A minibinder against a beta-propeller protein from Paenibacillus sonchi

The target, a PQQ-binding-like beta-propeller repeat protein, possibly a single domain of it: MFICRGDFFQLICVDSAGKEVWTTAVEGFMSQPPIVDINSNVYTVSYKEARGRGYSYLQSFSKEGKENWRIKLEGVLTLPVLSSDGEIVLLLNNTSGWIEKTQVITVTQK

The starting design, an 81-residue minibinder: QEIEIEPFEIPSRELWKIKEEVRERVRSMTSRGRKRREAEAVLNKYKNRLRESFKESGLSEKEFEKFLKKLFKVILAQLAQ

Computed backbone of the complex, before any changes:
């Protein structure tokens, strides 16, 4: 059994006995619980500000804790969902000014 | 590995209304199947209003239906909380 959790700027994954398998840094503050797919890939959503602008990162890690890829988007990502097709669907909101529009983001791994 | 990102915009006010109406309708329910049917019903209630917004963006009906399926997945994720 493979369980992952966020702790500020870290992703921590443990085995069925509760023993740490690996820990790795994520780019920003983890704002959502990590999600795990059927192949034990782990996905994290995190957020940080730079020069007065907010950025979210969606990062993917292998079951061994190696970063597979990342994407950076301006705004706040929330509600990550894995589809049966391996797509990741999230909401993205603007962090500046009037929030009139929300984006539904689909991330496809090819 | 190549990563493709596909954004679709929705008015934040409409998304909020959909999410709140779903939450209110399923508040007293215990069956996941019933909650799912209610969420689908709410989304269908807003479908024509959302379609009109998509017409202004120039997107096809096929692209709109694809968007609705993704929006439904997000709504269902909210119910799993």
């Amino acid at each position: 059994m493979f369980i992952c959790r966020g702790d500020f700027f870290q992703l921590i994954c443990v085995d069925s006995a509760g023993k740490e398998v690996w820990t790795t840094a994520v780019e920003g503050f983890m704002s959502q619980p990590p999600i795990v797919d059927i192949n034990s890939n782990v996905y994290t959503v995190s957020y940080k500000e730079a020069r007065g602008r907010g950025y979210s990162y969606l990062q993917s890690f292998s079951k061994e804790g190696k970063e597979n890829w990342r994407i950076k988007l301006e705004g706040v990502l929330t509600l990550p969902v894995l589809s049966s097709d391996g797509e990741i669907v999230l909401l993205l909101n603007n962090t500046s000014g009037w929030i009139e529009k929300t984006q539904v983001i689909t991330v496809t791994q090819k | 590995q190549e990563i493709e990102i596909e954004p679709f915009e929705i008015p934040s006010r409409e998304l909020w209304k959909i999410k709140e109406e779903v939450r209110e309708r399923v508040r007293s329910m215990t069956s996941r199947g019933r909650k799912r049917r209610e969420a689908e019903a709410v989304l269908n209630k807003y479908k024509n209003r959302l379609r009109e917004s998509f017409k202004e963006s120039g997107l096809s009906e096929k692209e709109f239906e694809k968007f609705l399926k993704k929006l439904f997945k997000v709504i269902l994720a909210q119910l799993a909380q």

The site centred on the target strand running from K101 to Q109. The binder's first strand lay alongside it, pairing backbone to backbone with target T102, V104, T106 and T108. Binder S12 and L15, in the first helix, sat near target T102, while the third helix covered a largely nonpolar patch around target L79, V81, V89 and L91. All structures and binding changes here were predicted by computation, and none was measured.

The first variant, A77Q in the third helix, left computed binding about the same. Alanine had rested on target V81, and the longer glutamine also reached L79, but binder K73 lost touch with target S83. The position seemed to have room for a larger residue without rewarding it, and the starting design remained the current lead.

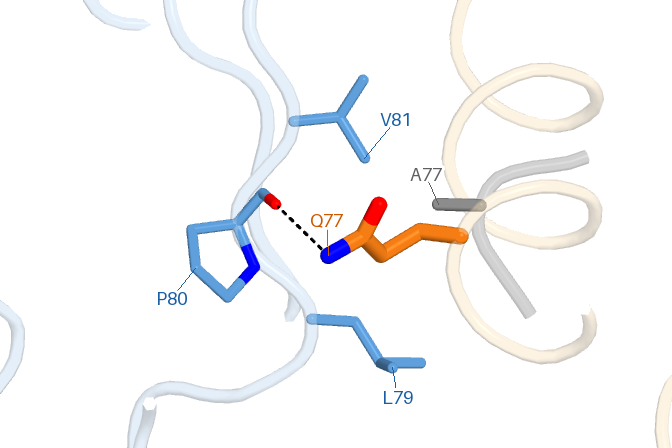
A77Q is shown with target L79, P80 and V81, with the old side chain gray, the new one orange and target residues blue, as in all close-ups. Here and below, any dashes link polar atoms that lie close in one sampled model; a bond that most other predictions lack is treated as absent in the text.

With I3V, P7V, I10A and V74I together, computed binding went down. The new residues at 3, 7 and 74 all extended their packing, and A10 still met target T102. However, binder S12 lost hydrogen bonds to the backbone of target E100 and K101. Shortening nearby residue 10 may have loosened that corner, though no one change could be blamed.

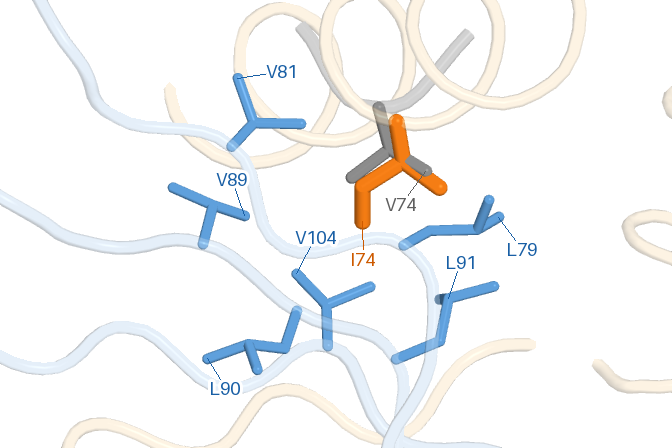
V74I is shown with target L79, V81, V89, L90, L91 and V104.

E2H, in the binder's opening loop, made little difference to computed binding. Histidine kept the backbone hydrogen bond to target K110 and added some packing against it. That bond needs no particular side chain, which may explain the tolerance. E2 was retained.

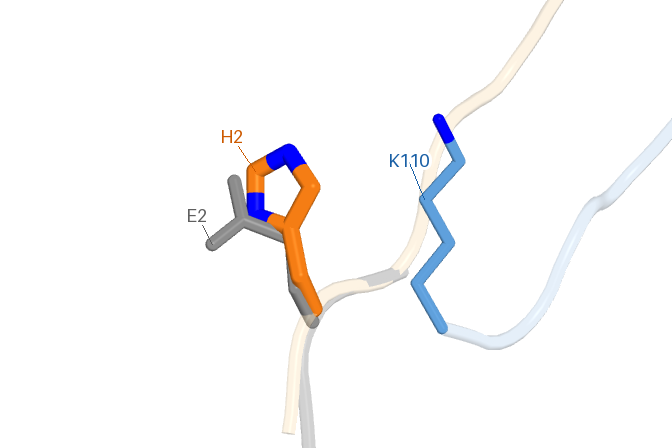
E2H is shown beside target K110.

Computed binding also held steady with E4Q, in the binder's strand. Glutamine gave up the salt bridge to target K110 but still packed against it and kept the backbone bond to T108. The charge pair appeared dispensable, as those exposed to water often are. The current lead did not change.

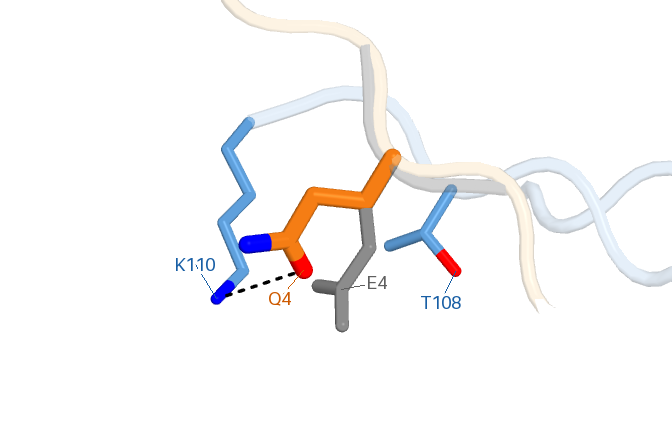
E4Q is shown with target T108 and K110.

E9Q raised computed binding, and this variant became the current lead. Glutamate had packed on target K101, while glutamine lay against both K101 and Q103. A neutral amide may fit better between these neighbours, even though it forgoes attraction to the lysine. The binder's N-terminus also rearranged, with Q1 settling on target W69, I71 and V107 as I3 left W69 and Q109, so the benefit may not have been purely local.

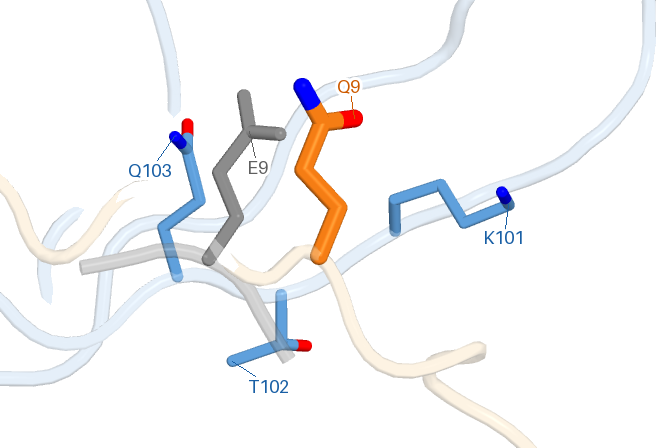
E9Q is shown with target K101, T102 and Q103.

Q1H, E2D, Q9M and L15N sent computed binding sharply down. The complex could no longer be modelled reliably, so the new contacts were unknown. Binder L15 had packed on target T102, and asparagine is polar and a poor helix former, which made it a plausible culprit. The other changes could not be cleared, and the set was dropped.

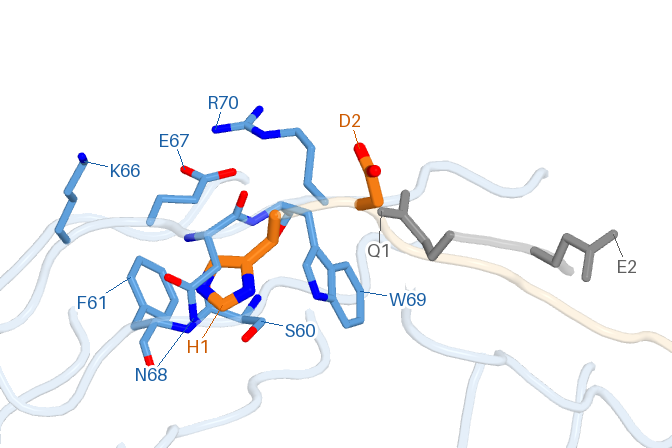
Q1H and E2D are overlaid on the earlier design's pose, near target residues including E67, N68, W69 and R70.

After F8H, computed binding fell steeply. Phenylalanine had only grazed target T102 and Q103 in the current lead. Histidine formed a backbone bond to target V104, but the binder shifted and its Q1 left target I71 and V107. The contacts did not account for so large a fall. Perhaps the nonpolar ring helped hold the strand against the rest of the binder, and F8 stayed.

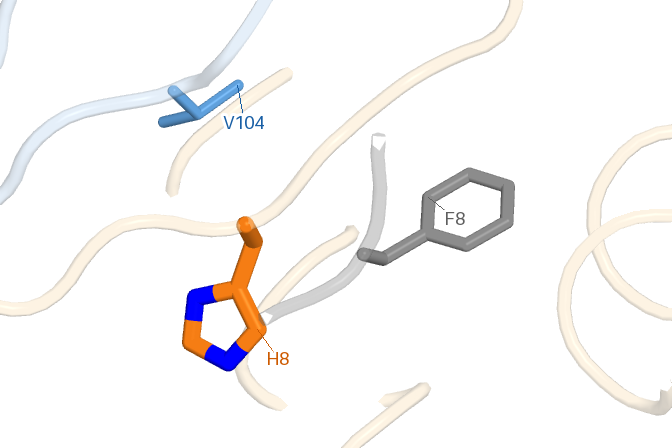
F8H is shown beside target V104, with the old binder laid onto the new pose.

Pairing P7K with I10L brought a large drop in computed binding. Binder P7 had only brushed target Q103, whereas I10 both packed on T102 and bonded to its backbone. No dependable pose emerged for the variant. Leucine suits strands less well than isoleucine, and the lysine may have been repelled by target K101, but either explanation was conjecture. Neither change was kept.

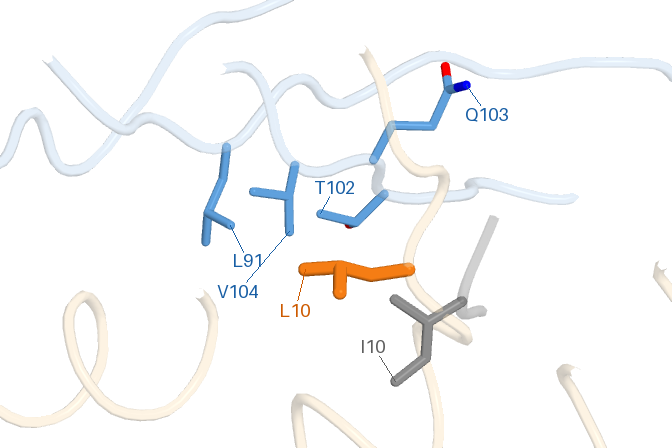
I10L is overlaid on the earlier design's pose, with target L91, T102, Q103 and V104.

V26T, in the first helix, had no appreciable effect on computed binding. Neither valine nor the similarly shaped threonine made lasting contact with the target, and the current lead stood.

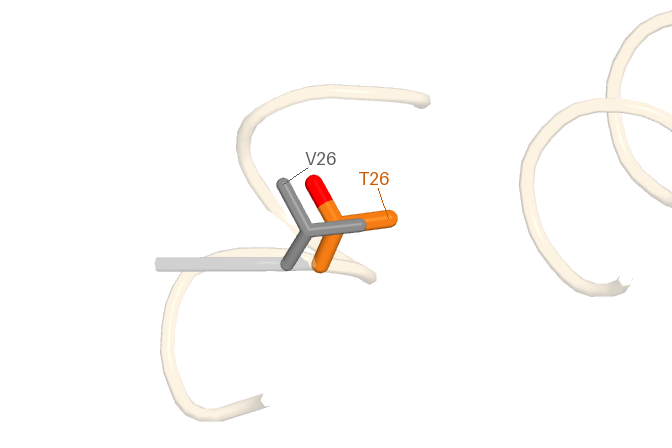
V26T is shown with no target residue close enough to draw.

I10V lowered computed binding greatly. Valine preserved the backbone bond to target T102 but no longer packed against that residue, and the binder's N-terminal contacts rearranged. In this sequence context, isoleucine's extra carbon may have been needed to reach the threonine, so I10 was retained.

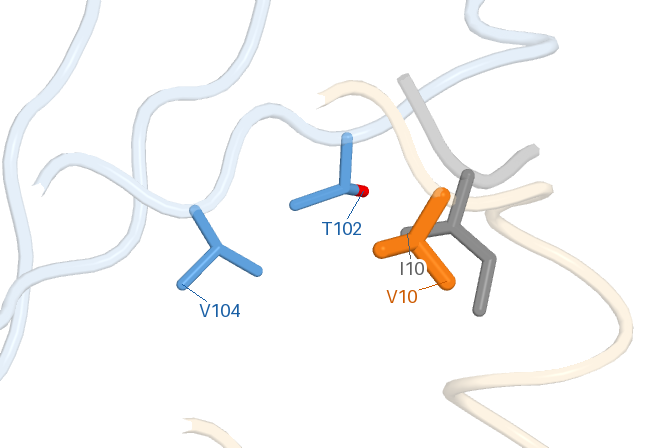
I10V is shown with target T102 and V104, with the old binder laid onto the new pose.

Computed binding dropped a long way with E4M and Q9F. Phenylalanine packed on target K101 and Q103, just as glutamine had, but the binder moved. Residue 4 switched its backbone partner from target T106 to T108, and binder Q1 lost its packing. Nonpolar side chains may have been ill suited to these polar surroundings, though their effects could not be separated. Both were discarded.

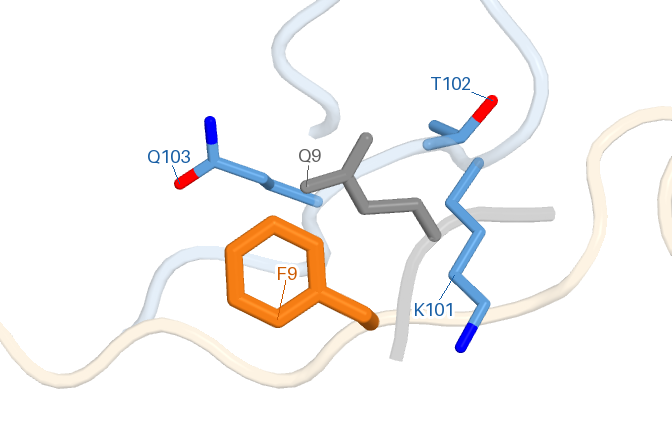
Q9F is shown with target K101, T102 and Q103.

P7A with K73L pushed computed binding up, giving a new current lead. Like proline, A7 made only glancing contact, but it restored a backbone NH and may have let the strand relax. In the third helix, K73 had packed on target V81 and hydrogen-bonded to S83, whereas leucine simply packed on S83, perhaps sparing a charge from partial burial. Binder I3 also returned to target W69 and Q109. Either change could have been responsible, and both were carried forward.

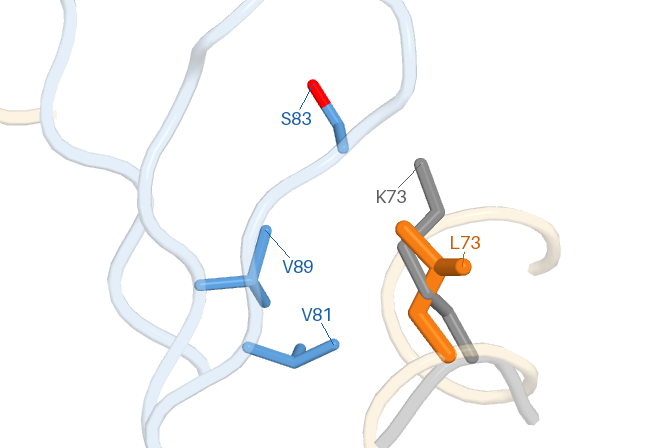
K73L is shown with target V81, S83 and V89.

W16R and K47R together left computed binding essentially level. In the first helix, R16 formed a salt bridge with target E100 where tryptophan had made no steady contact, while residue 47 stayed clear of the target. Binder S12 lost hydrogen bonds to the backbone of target E100 and K101, which may have offset the new charge pair. The pair was not adopted.

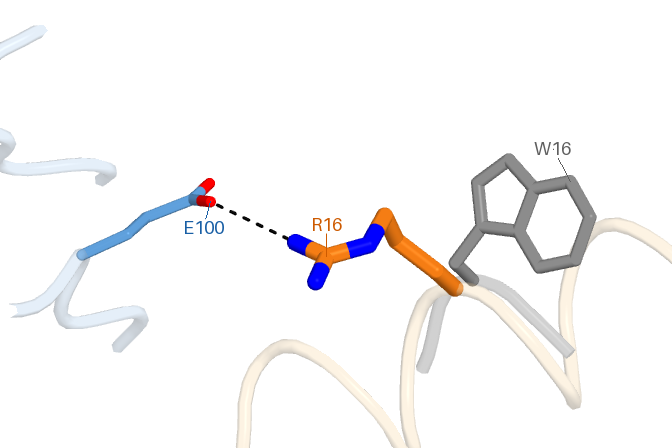
W16R is shown beside target E100.

The combination of E4L and I5T took computed binding down. Leucine kept the backbone bond to target T108 but lost both the packing and the salt bridge with K110. The smaller, polar T5 scarcely reached target I71, which isoleucine had packed on, and binder S12 lost hydrogen bonds to the target backbone. Since E4Q had removed the salt bridge harmlessly, lost packing seemed a likelier cause. The current lead was kept.

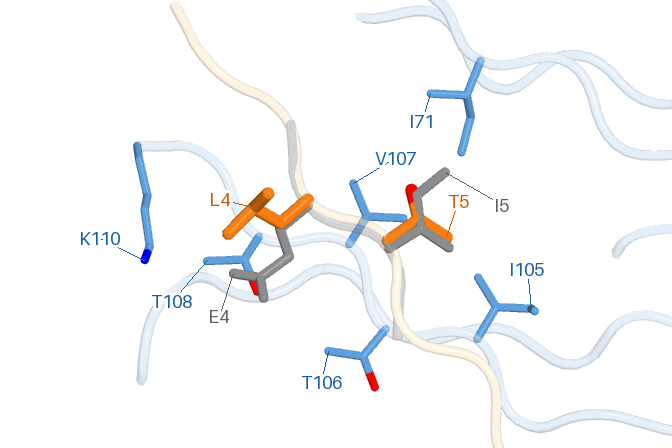
E4L and I5T are shown with target residues including I71, T106, T108 and K110.

For V74L with Q81I, computed binding hardly moved. Valine had packed on target L79 and L91, while leucine left L79 and covered V89, L90, L91 and V104. Binder K70 traded its salt bridge to target E87 for a hydrogen bond to T106, and the terminal I81 made no steady contact. Broader packing brought no net predicted benefit, and neither change was carried forward.

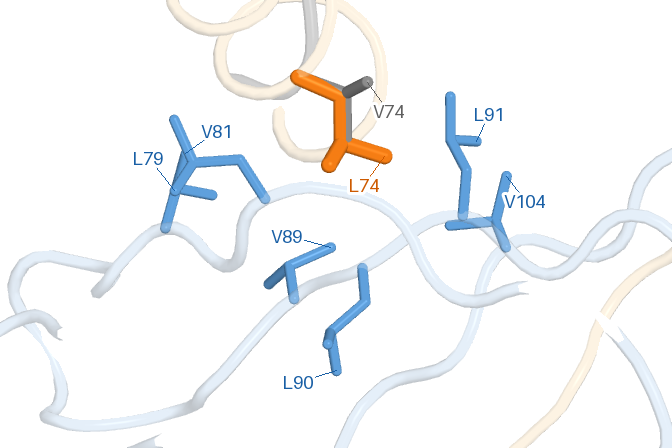
V74L is shown with target L79, V81, V89, L90, L91 and V104.

Q1H, I3L, I10V and E14L together drove computed binding up, and the variant became the current lead. H1 packed on target N68 and W69, which glutamine had only skimmed. L3 added target I71 to the W69 and Q109 contacts of isoleucine, and residue 14 made no steady contact before or after. V10 packed on target T102 this time, although I10V alone had lost that packing and fared badly in an earlier background. Fuller coverage of the nonpolar W69 and I71 may have helped, but no change was isolated.

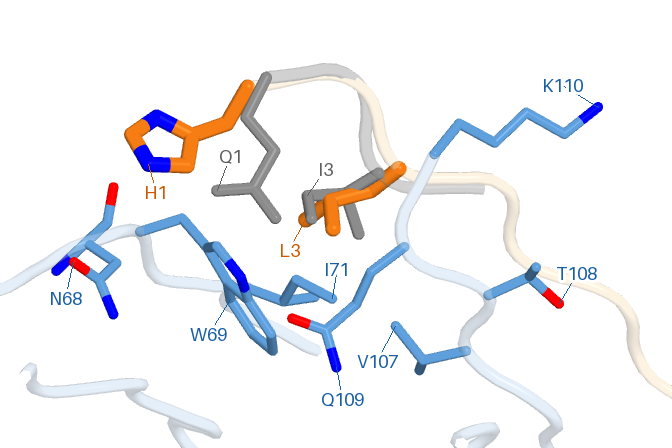
I3L and Q1H are shown with target residues including N68, W69, I71 and Q109.

That variant was the best overall, with computed binding far above the start and a confidently modelled interface. It carried Q1H, I3L, P7A, E9Q, I10V, E14L and K73L.

The final design: HELEIEAFQVPSRLLWKIKEEVRERVRSMTSRGRKRREAEAVLNKYKNRLRESFKESGLSEKEFEKFLKKLFLVILAQLAQ

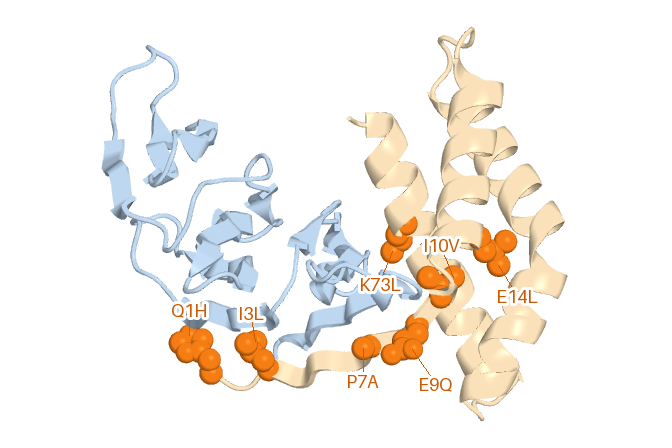
The whole final complex is shown with the target pale blue, the binder pale orange and side chains that differ from the start as orange spheres.

The predictions favored a binder strand paired through positions 4, 6, 8 and 10 with target T108, T106, V104 and T102, followed by S12 bonding to the target backbone from E100 to T102. They favored aliphatic residues at binder positions 3 and 5 over target W69 and I71, phenylalanine at 8 and glutamine at 9. Position 10 appeared to need a beta-branched residue that reached target T102, with valine sufficing only in some contexts. The best design also had leucine at 15 against target L91 and T102, and nonpolar residues at 67, 73, 74 and 77 over the surface from target V104 to S83, V81 and L79.

Larger residues at binder 74 or 77 and salt bridges to target E100 or K110 offered no clear predicted advantage. The predictions argued against histidine at 8 and, less firmly because those changes came in groups, against nonpolar residues at 4 and 9, polar residues at 5 and 15, and lysine at 7 combined with leucine at 10.